The target is a Roadblock/LC7 domain protein from Thermaceae, and the binder is an antibody Fv.

Target sequence: MKHELDRILQTLCQALPEATGAVVASSEGLVVASYPEDLEPTRVAVMAALAHELGQRVASTLSQGNFHEATVCGEQGCVSLYSIDGGVLLAVQLPAGVNLGLVHLEARSSAYRIRQALRPSSPGF

Starting design: VH: QVQLVQSGAEVKKPGASVKVSCKASGYGSTSLMISWVRQAPGQGIEWMGWIILITGTTNYAQKVQGRVTMTTDRSTSTAYMDLRSLRSDDTAVYYCARKEFTVTLDDISLNYLAVWGQGTTVTVSS VL: DVVMTQSPLSLPVTLGQPASISCRSSQSLYDDFFGNQLNWFQQRPGQSPRRLIYKASKRASGVPDRFSGSGSGTDFTLKISRVEAEDVGFYYCMQSKKFPLTFGGGTKVEIK

Predicted structure:
Amino acid sequence: MKHELDRILQTLCQALPEATGAVVASSEGLVVASYPEDLEPTRVAVMAALAHELGQRVASTLSQGNFHEATVCGEQGCVSLYSIDGGVLLAVQLPAGVNLGLVHLEARSSAYRIRQALRPSSPGF
Amino acid sequence: QVQLVQSGAEVKKPGASVKVSCKASGYGSTSLMISWVRQAPGQGIEWMGWIILITGTTNYAQKVQGRVTMTTDRSTSTAYMDLRSLRSDDTAVYYCARKEFTVTLDDISLNYLAVWGQGTTVTVSS
Amino acid sequence: DVVMTQSPLSLPVTLGQPASISCRSSQSLYDDFFGNQLNWFQQRPGQSPRRLIYKASKRASGVPDRFSGSGSGTDFTLKISRVEAEDVGFYYCMQSKKFPLTFGGGTKVEIK
């Protein structure tokens, strides 16, 4: 499982060479997988969970349905978040000036692959 | 609020195995990290490892590496701890505990062992 | 592994008087993002542990304000301002900065 997620994140960062990191996190801030190895993934995971909680509240309060994605940008770059499943997120760290359209395309594809990798077998009933 | 309910007490002979269950219920129970700890009679608390329910990923304490297997059933939000080759010094109360994540503007914290199950007594005797 | 040392091991107290328990770690528990990763637990006789304090000084939900934590780095203290009969039991510190999670040896609080 972890190796499959690591491979998906590596492929994502290869498709987005400007990306400075990617993290799969739980909505509780748990790091599930990250790339590259020298990334500080715990802070990314915790901040992704915070942003998800806020985004979920915004979407719900404004009758927009379930949280799908959000992008938070500062002067030095952005972090884009994508819902994988109700309890799991993909976070992608990006420098300033990247093509967000391409980022969304590649990240949504990776989020789908991660969701498939995390799906359990049928329940034992 | 998430609650943890453990399986009942077990009496085992040396060399046997025991499997303790820990069912999580409440909001957010499918993305939990469950730790297992134990406390021998009159002794302190020893951490045994953790499991992530959604991935089944585990991390075991060195002391129990090789004898312990932690598993999950995501459909029932249940974690299991299987301890093999039991010895008399494995007699203890076994607890599961969950991490609590606090995310507010005033407090961002990852609180390990925030919520505890009721405990499962495992007695290993000849 | 991070070694946690508690003192005293036994703490007989008079009802209504303050109590103080010390906990020392072999490594700094300070994290520049998460703060001091030191926790205090109470275990009443026959019960599972419950969390009293996290981040060295923050009270968990439902914990009376007579319990307070202080300290940073490697030295931490749990205080009970006025001991009540229900406070009898064992108290443990635990570090949560590095795995494996490690506990102090415990302090038995009893009424003398």
């Amino acid at each position: 499982m972890k190796h499959e997620l690591d491979r998906i994140l590596q492929t994502l960062c290869q498709a987005l060479p400007e990306a400075t990191g990617a993290v799969v996190a739980s909505s509780e801030g748990l790091v599930v997988a990250s790339y590259p190895e020298d990334l500080e993934p715990t802070r990314v995971a915790v901040m992704a969970a915070l942003a998800h909680e806020l985004g979920q509240r915004v979407a719900s309060t404004l009758s927009q349905g379930n949280f799908h994605e959000a992008t938070v940008c500062g002067e030095q770059g952005c972090v884009s978040l994508y819902s994988i499943d109700g309890g799991v997120l993909l976070a992608v760290q990006l420098p300033a000036g990247v093509n967000l359209g391409l980022v969304h395309l590649e990240a949504r594809s990776s989020a789908y692959r991660i969701r498939q990798a995390l799906r359990p077998s049928s329940p034992g009933f | 609020q998430v609650q943890l309910v453990q399986s009942g007490a077990e009496v085992k002979k040396p060399g046997a195995s025991v499997k303790v269950s820990c069912k999580a219920s409440g909001y957010g129970s499918t993305s939990l990290m469950i730790s297992w700890v134990r406390q021998a009679p009159g002794q302190g608390i020893e951490w045994m490892g953790w499991i992530i329910l959604i991935t089944g990923t585990t991390n075991y304490a060195q002391k129990v590496q090789g004898r312990v297997t932690m598993t999950t059933d995501r459909s029932t939000s249940t974690a299991y701890m299987d301890l093999r080759s039991l010895r008399s010094d494995d007699t203890a109360v076994y607890y599961c505990a969950r991490k609590e994540f606090t995310v507010t503007l005033d407090d961002i914290s990852l609180n390990y062992l925030a919520v505890w199950g009721q405990g499962t007594t495992v007695t290993v005797s000849s | 592994d991070v070694v946690m040392t508690q003192s005293p091991l036994s703490l007989p107290v008079t009802l209504g008087q303050p109590a103080s328990i010390s906990c020392r770690s072999s490594q700094s528990l300070y994290d520049d993002f998460f703060g001091n990763q030191l926790n205090w637990f109470q275990q009443r006789p026959g019960q599972s542990p419950r969390r009293l304090i996290y981040k060295a000084s923050k009270r968990a939900s439902g914990v009376p304000d007579r319990f307070s934590g202080s300290g940073s780095g490697t030295d931490f203290t749990l205080k009970i301002s006025r001991v009540e009969a229900e406070d009898v039991g064992f108290y443990y510190c635990m570090q949560s900065k590095k795995f494996p999670l490690t506990f102090g040896g415990g302090t038995k609080v009893e009424i003398k």

Binder residues carry the prefix H: for the heavy chain or L: for the light chain, and target residues carry none. Numbering is sequential along each chain and follows no antibody scheme. All structures and binding changes described here are computational predictions, not observations.

The site includes a loop running through E28, G29 and L30, a helical face bearing T42, R43, V46, M47, A49 and L50, and a patch formed by M1, V32, V88 and L118. In the starting design, H:M33 and H:I52 rest against L30, while CDR-H3 and CDR-L1 share the helix.

## Step 1: H:K99R and H:F101L

The prediction for H:K99R with H:F101L is that binding goes up. Both positions lie in CDR-H3. The lysine only grazes the target loop, whereas the arginine hydrogen-bonds to the backbone of E28 and G29 and lies against L30. Its guanidinium group offers several donors in one plane, an arrangement well suited to neighbouring carbonyls.

H:L101 keeps the phenylalanine's contacts with E28 and V46, gives up A49, and adds a backbone hydrogen bond to E28. Elsewhere, H:I54 picks up V32 and L:F33 loses V46. The new hydrogen bonds plausibly explain the gain, though the step does not separate the replacements. Both are carried forward in the best design so far, called the incumbent.

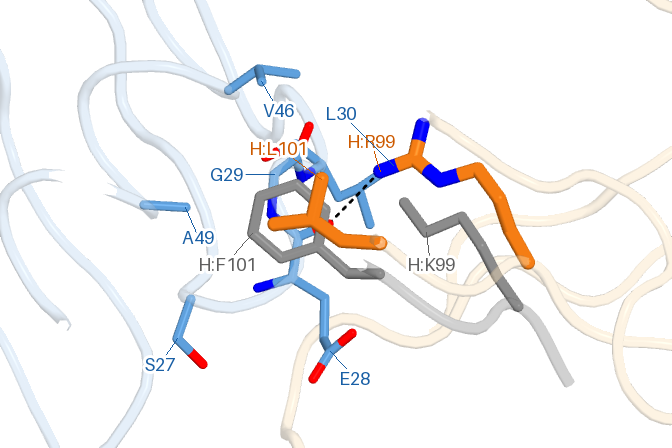
H:K99R and H:F101L are shown with old side chains in gray, new ones in orange, and target residues including E28, G29, L30 and V46 in blue. Here and below, any dashes link polar atoms that lie close in one sampled model; the discussion ignores those that don't recur across predictions.

## Step 2: H:R99G

The computed effect of H:R99G is strongly unfavorable for binding. Glycine removes the side chain that bonds to E28 and G29 and covers L30, and the complex can no longer be modelled with confidence. The arginine appears to be an anchor, although glycine's flexibility may also unsettle CDR-H3. The incumbent stands.

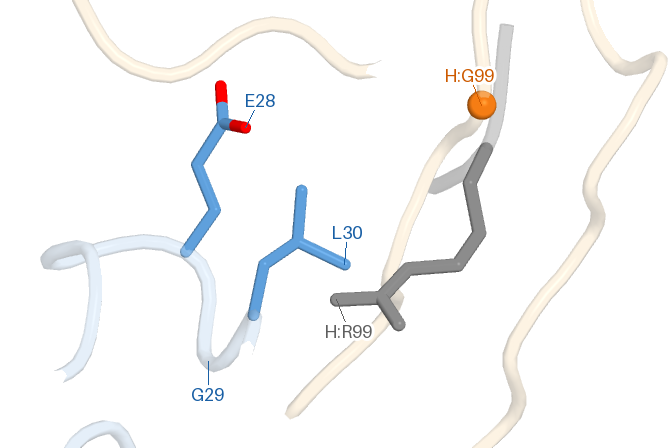
H:R99G is shown beside target residues E28, G29 and L30.

## Step 3: H:L32N

After H:L32N, predicted affinity is essentially unchanged. Leucine and asparagine alike only brush L30 from this CDR-H1 position, so a polar side chain probably has little packing to disturb. A salt bridge from H:R98 to E28 appears without evident benefit. The replacement is not kept.

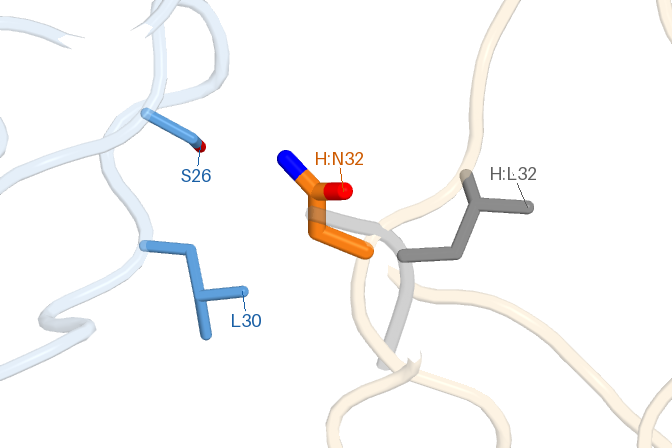
H:L32N is shown with target residues S26 and L30.

## Step 4: H:I52W and H:T57D

Modelling places H:I52W with H:T57D far below the incumbent. In the incumbent's CDR-H2, H:I52 sits against L30 and H:T57 just reaches K2. The variant has no reliable bound arrangement, so its contacts are unknown. Tryptophan may be too bulky for the space beside L30, but the new charge could also contribute. Neither replacement is retained.

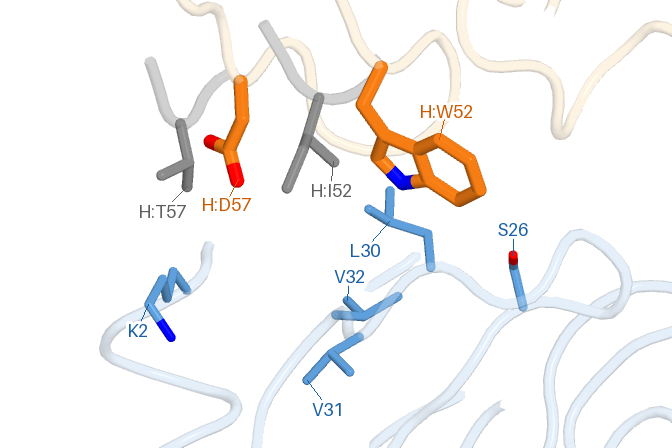
H:I52W and H:T57D are shown with target residues including K2, L30 and V32.

## Step 5: H:R99H and L:F34D

H:R99H with L:F34D reads, in the prediction, as a probable large loss in affinity. No dependable placement on the target emerges. Histidine is shorter than arginine and may fall short of the E28 and G29 backbone. In CDR-L1, aspartate puts a charge where a phenyl ring covers T42 and V46. Either change could account for the loss, and both are dropped.

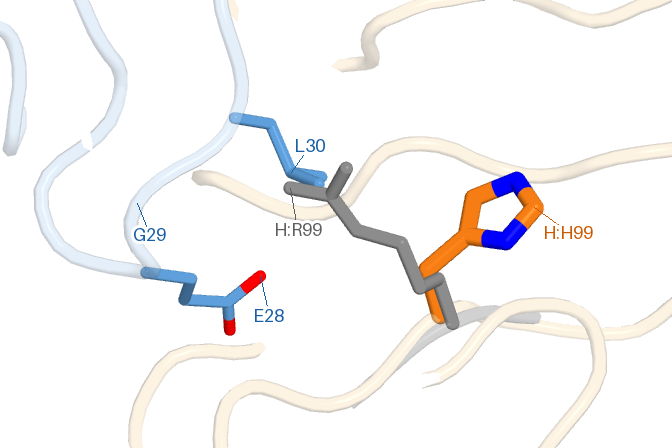
H:R99H is shown near target residues E28, G29 and L30.

## Step 6: H:T55V

Built from the incumbent, the H:T55V variant is expected to bind about as strongly. This CDR-H2 threonine touches M1 and K2, while valine touches only M1. Exchanging a hydroxyl for a methyl preserves the branched shape, which may be all that matters here. The threonine stays in the incumbent.

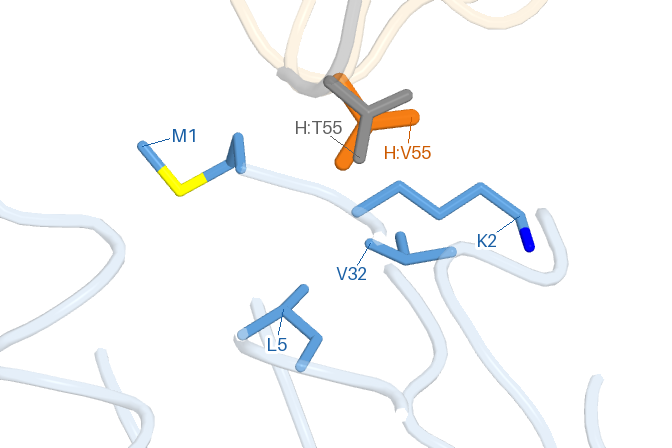
H:T55V is shown among target residues M1, K2, L5 and V32.

## Step 7: H:L32M and H:L101F

The call for H:L32M with H:L101F is that predicted binding stays flat. Methionine skims E28 as well as L30 without settling on either. The restored phenylalanine regains A49 but loses the backbone hydrogen bond to E28, and L:F33 recovers V46.

Extra packing may offset the lost bond. The result also hints that the arginine matters more than the leucine in step 1, though the accompanying methionine prevents a clean comparison. The incumbent is unchanged.

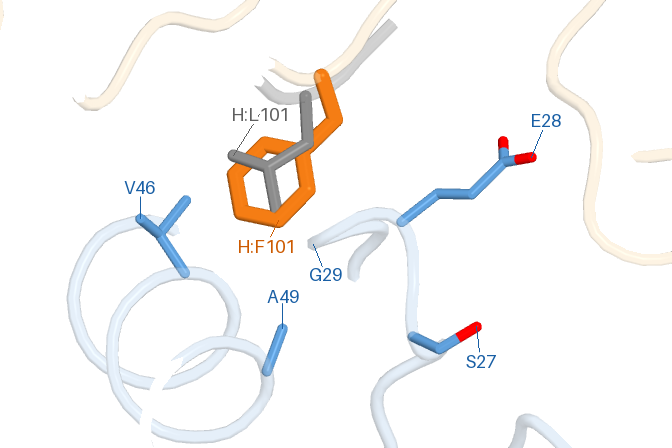
H:L101F is shown with target residues including E28, V46 and A49.

## Step 8: H:I108W

The modelled effect of H:I108W is favorable for binding. At this CDR-H3 position, isoleucine contacts M47 and L50, whereas tryptophan lies over V46 and M47. L:F33 also regains V46. The broad indole ring probably covers this nonpolar stretch of helix more fully, even at the cost of its position's contact with L50. As the only replacement, it accounts for the gain, and it joins the incumbent.

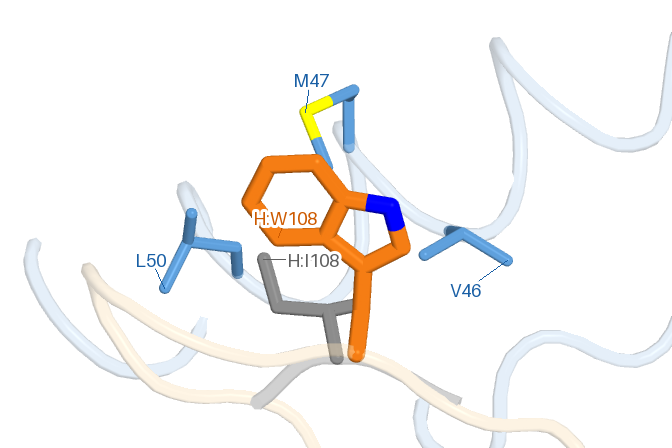
H:I108W is shown against target residues V46, M47 and L50.

## Step 9: H:T55V and H:E100D

After H:T55V and H:E100D, computed affinity is much the same. The valine now reaches V32 in addition to M1. In CDR-H3, shortening glutamate to aspartate keeps the charge and removes a glancing contact with E28. The effects may both be small, or they may cancel. Neither replacement is adopted at this step.

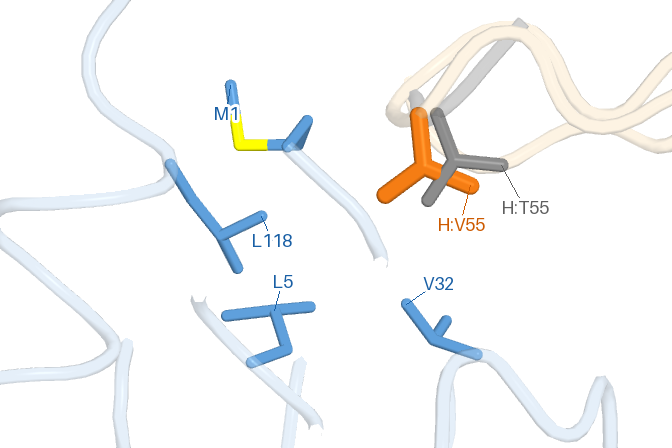
H:T55V is shown with target residues M1, L5, V32 and L118.

## Step 10: H:I52L and H:L101Y

The prediction puts H:I52L with H:L101Y far below the incumbent. H:L52 still meets L30, but H:Y101 keeps only its packing against E28, losing both V46 and the backbone hydrogen bond.

Phenylalanine is tolerated here in step 7, so an aromatic ring alone is an unlikely cause. The tyrosine's hydroxyl may fit poorly beside the nonpolar helix face, or the altered branching of H:L52 may carry a cost that the contacts do not show. The incumbent holds.

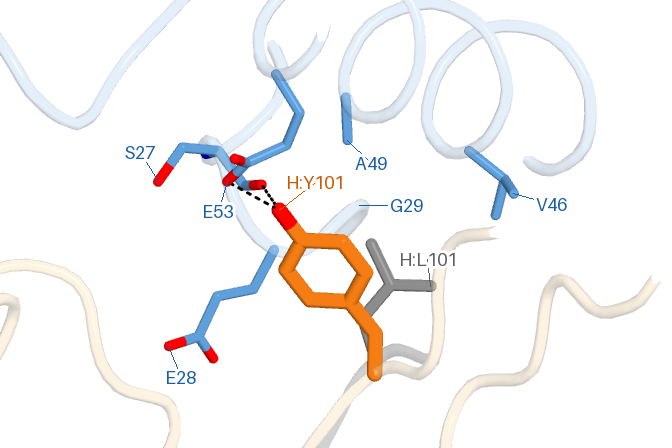
H:L101Y is shown with target residues including E28, V46, A49 and E53.

## Step 11: H:S31T, H:L32S and H:T55V

Taken together, H:S31T, H:L32S and H:T55V read as a probable gain in modelled affinity. In CDR-H1, H:S31 lies loosely near S26, L30, G87 and V88, whereas threonine, with its extra methyl, settles against S26. H:S32 remains as marginal to L30 as the leucine it replaces. H:V55 adds V32 to the existing contact with M1.

Since H:T55V brings no clear gain in steps 6 and 9, the threonine's closer fit is a plausible explanation. No variant isolates it, however, and the replacements may work together. All three enter the incumbent.

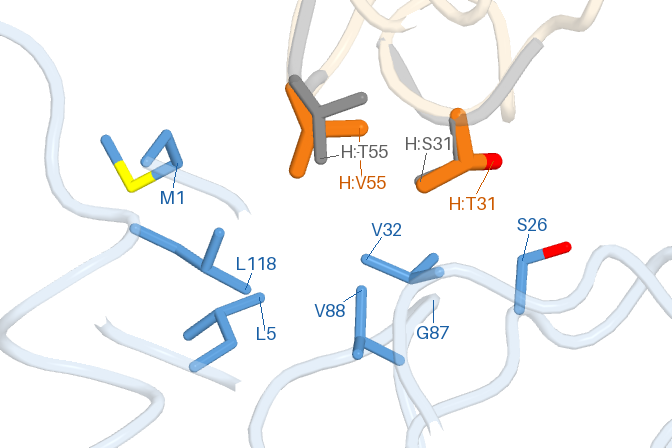
H:S31T and H:T55V are shown with target residues including M1, S26, V32 and V88.

## Step 12: L:D31N and L:A56V

The variant carrying L:D31N and L:A56V is predicted to bind neither appreciably more nor less strongly than the incumbent. These positions, in CDR-L1 and CDR-L2 respectively, make no lasting contact with the target before or after replacement, which is consistent with the outcome. Both replacements are set aside.

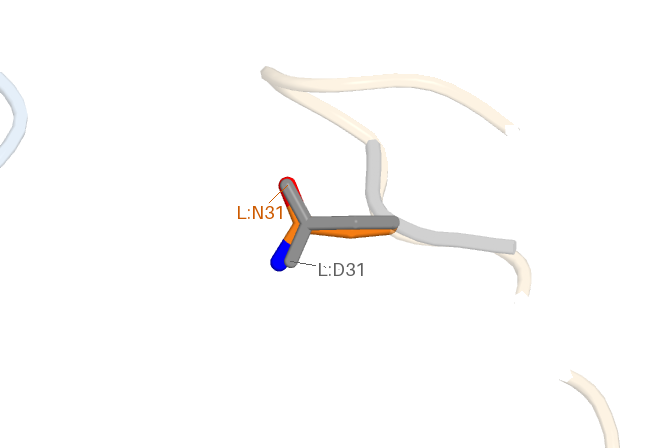
L:D31N is shown with no target residue near enough to draw.

## Step 13: H:W108M and L:F33W

For H:W108M with L:F33W, predicted binding is sharply down. Methionine still contacts V46 and M47, but it offers a thin, flexible chain in place of a rigid ring. L:W33 keeps R43 and M47 while losing the phenylalanine's contact with V46. Poorer coverage of the helix around V46 is a reasonable inference, although the loss cannot be assigned to either replacement alone. Neither is kept.

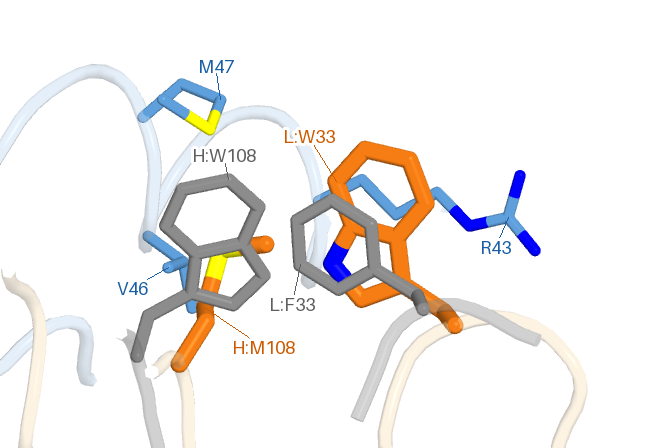
H:W108M and L:F33W are shown around target residues R43, V46 and M47.

## Step 14: H:G28V and H:Y112P

The expected effect of H:G28V with H:Y112P is strongly unfavorable for binding. Neither position engages the target steadily in either design, so contacts do not explain the result. Valine in CDR-H1 may exclude a backbone conformation open to glycine, and proline in CDR-H3 restricts the backbone and removes an amide hydrogen. Either could distort a binding loop. The incumbent remains.

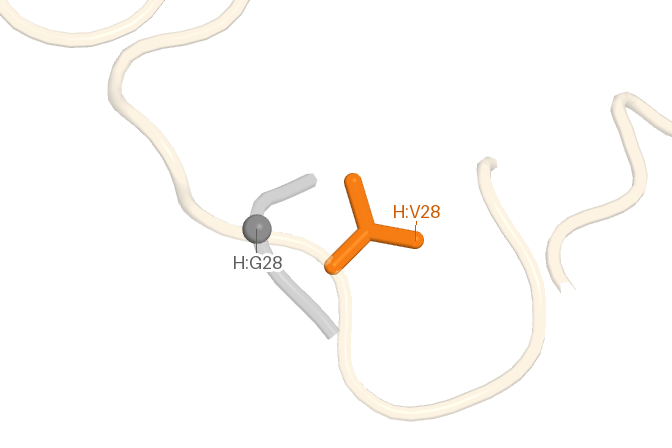
H:G28V is shown without target residues, since none lies close by.

## The final design

The best design overall is the incumbent from step 11, which carries H:S31T, H:L32S, H:T55V, H:K99R, H:F101L and H:I108W with an unchanged light chain. It is predicted to bind far better than the starting design, and its interface is modelled with confidence.

Final design: VH: QVQLVQSGAEVKKPGASVKVSCKASGYGSTTSMISWVRQAPGQGIEWMGWIILIVGTTNYAQKVQGRVTMTTDRSTSTAYMDLRSLRSDDTAVYYCARRELTVTLDDWSLNYLAVWGQGTTVTVSS VL: DVVMTQSPLSLPVTLGQPASISCRSSQSLYDDFFGNQLNWFQQRPGQSPRRLIYKASKRASGVPDRFSGSGSGTDFTLKISRVEAEDVGFYYCMQSKKFPLTFGGGTKVEIK

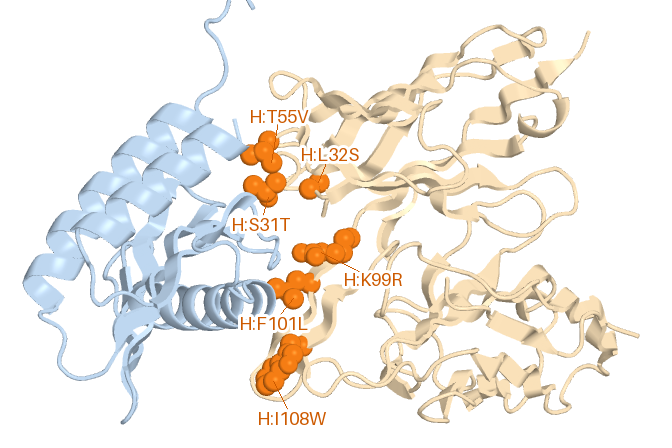
The whole final complex is shown with the target in pale blue, the binder in pale orange, and side chains that differ from the start as orange spheres.

## What the target asks of a binder

At the target loop, the predictions favor a long hydrogen-bond donor with nonpolar neighbours. H:R99 reaches the backbone of E28 and G29, while H:M33 and H:I52 rest on L30. H:L101 links this loop to V46, and phenylalanine also appears acceptable there.

Along the helix, they favor broad hydrophobic coverage. H:W108 and L:F33 meet V46 and M47, H:L110 and L:F34 add to the cover on V46, and H:V103 meets L50. L:D32 supplies a negative charge for R43. Toward the other end of the site, the preferred design uses compact, branched side chains: H:T31 on S26, H:I54 on V32 and L118, and H:V55 on M1 and V32. The framework residue H:R74 bonds to the L118 backbone.

The clearest thing to avoid is removing the H:R99 side chain. Evidence from paired replacements also argues, less directly, against altering H:I52, putting tyrosine in place of H:L101, reducing H:W108 to methionine, enlarging L:F33 or placing a charge at L:F34. Replacing a loop glycine or introducing a proline warrants similar caution, even where the residue does not touch the target.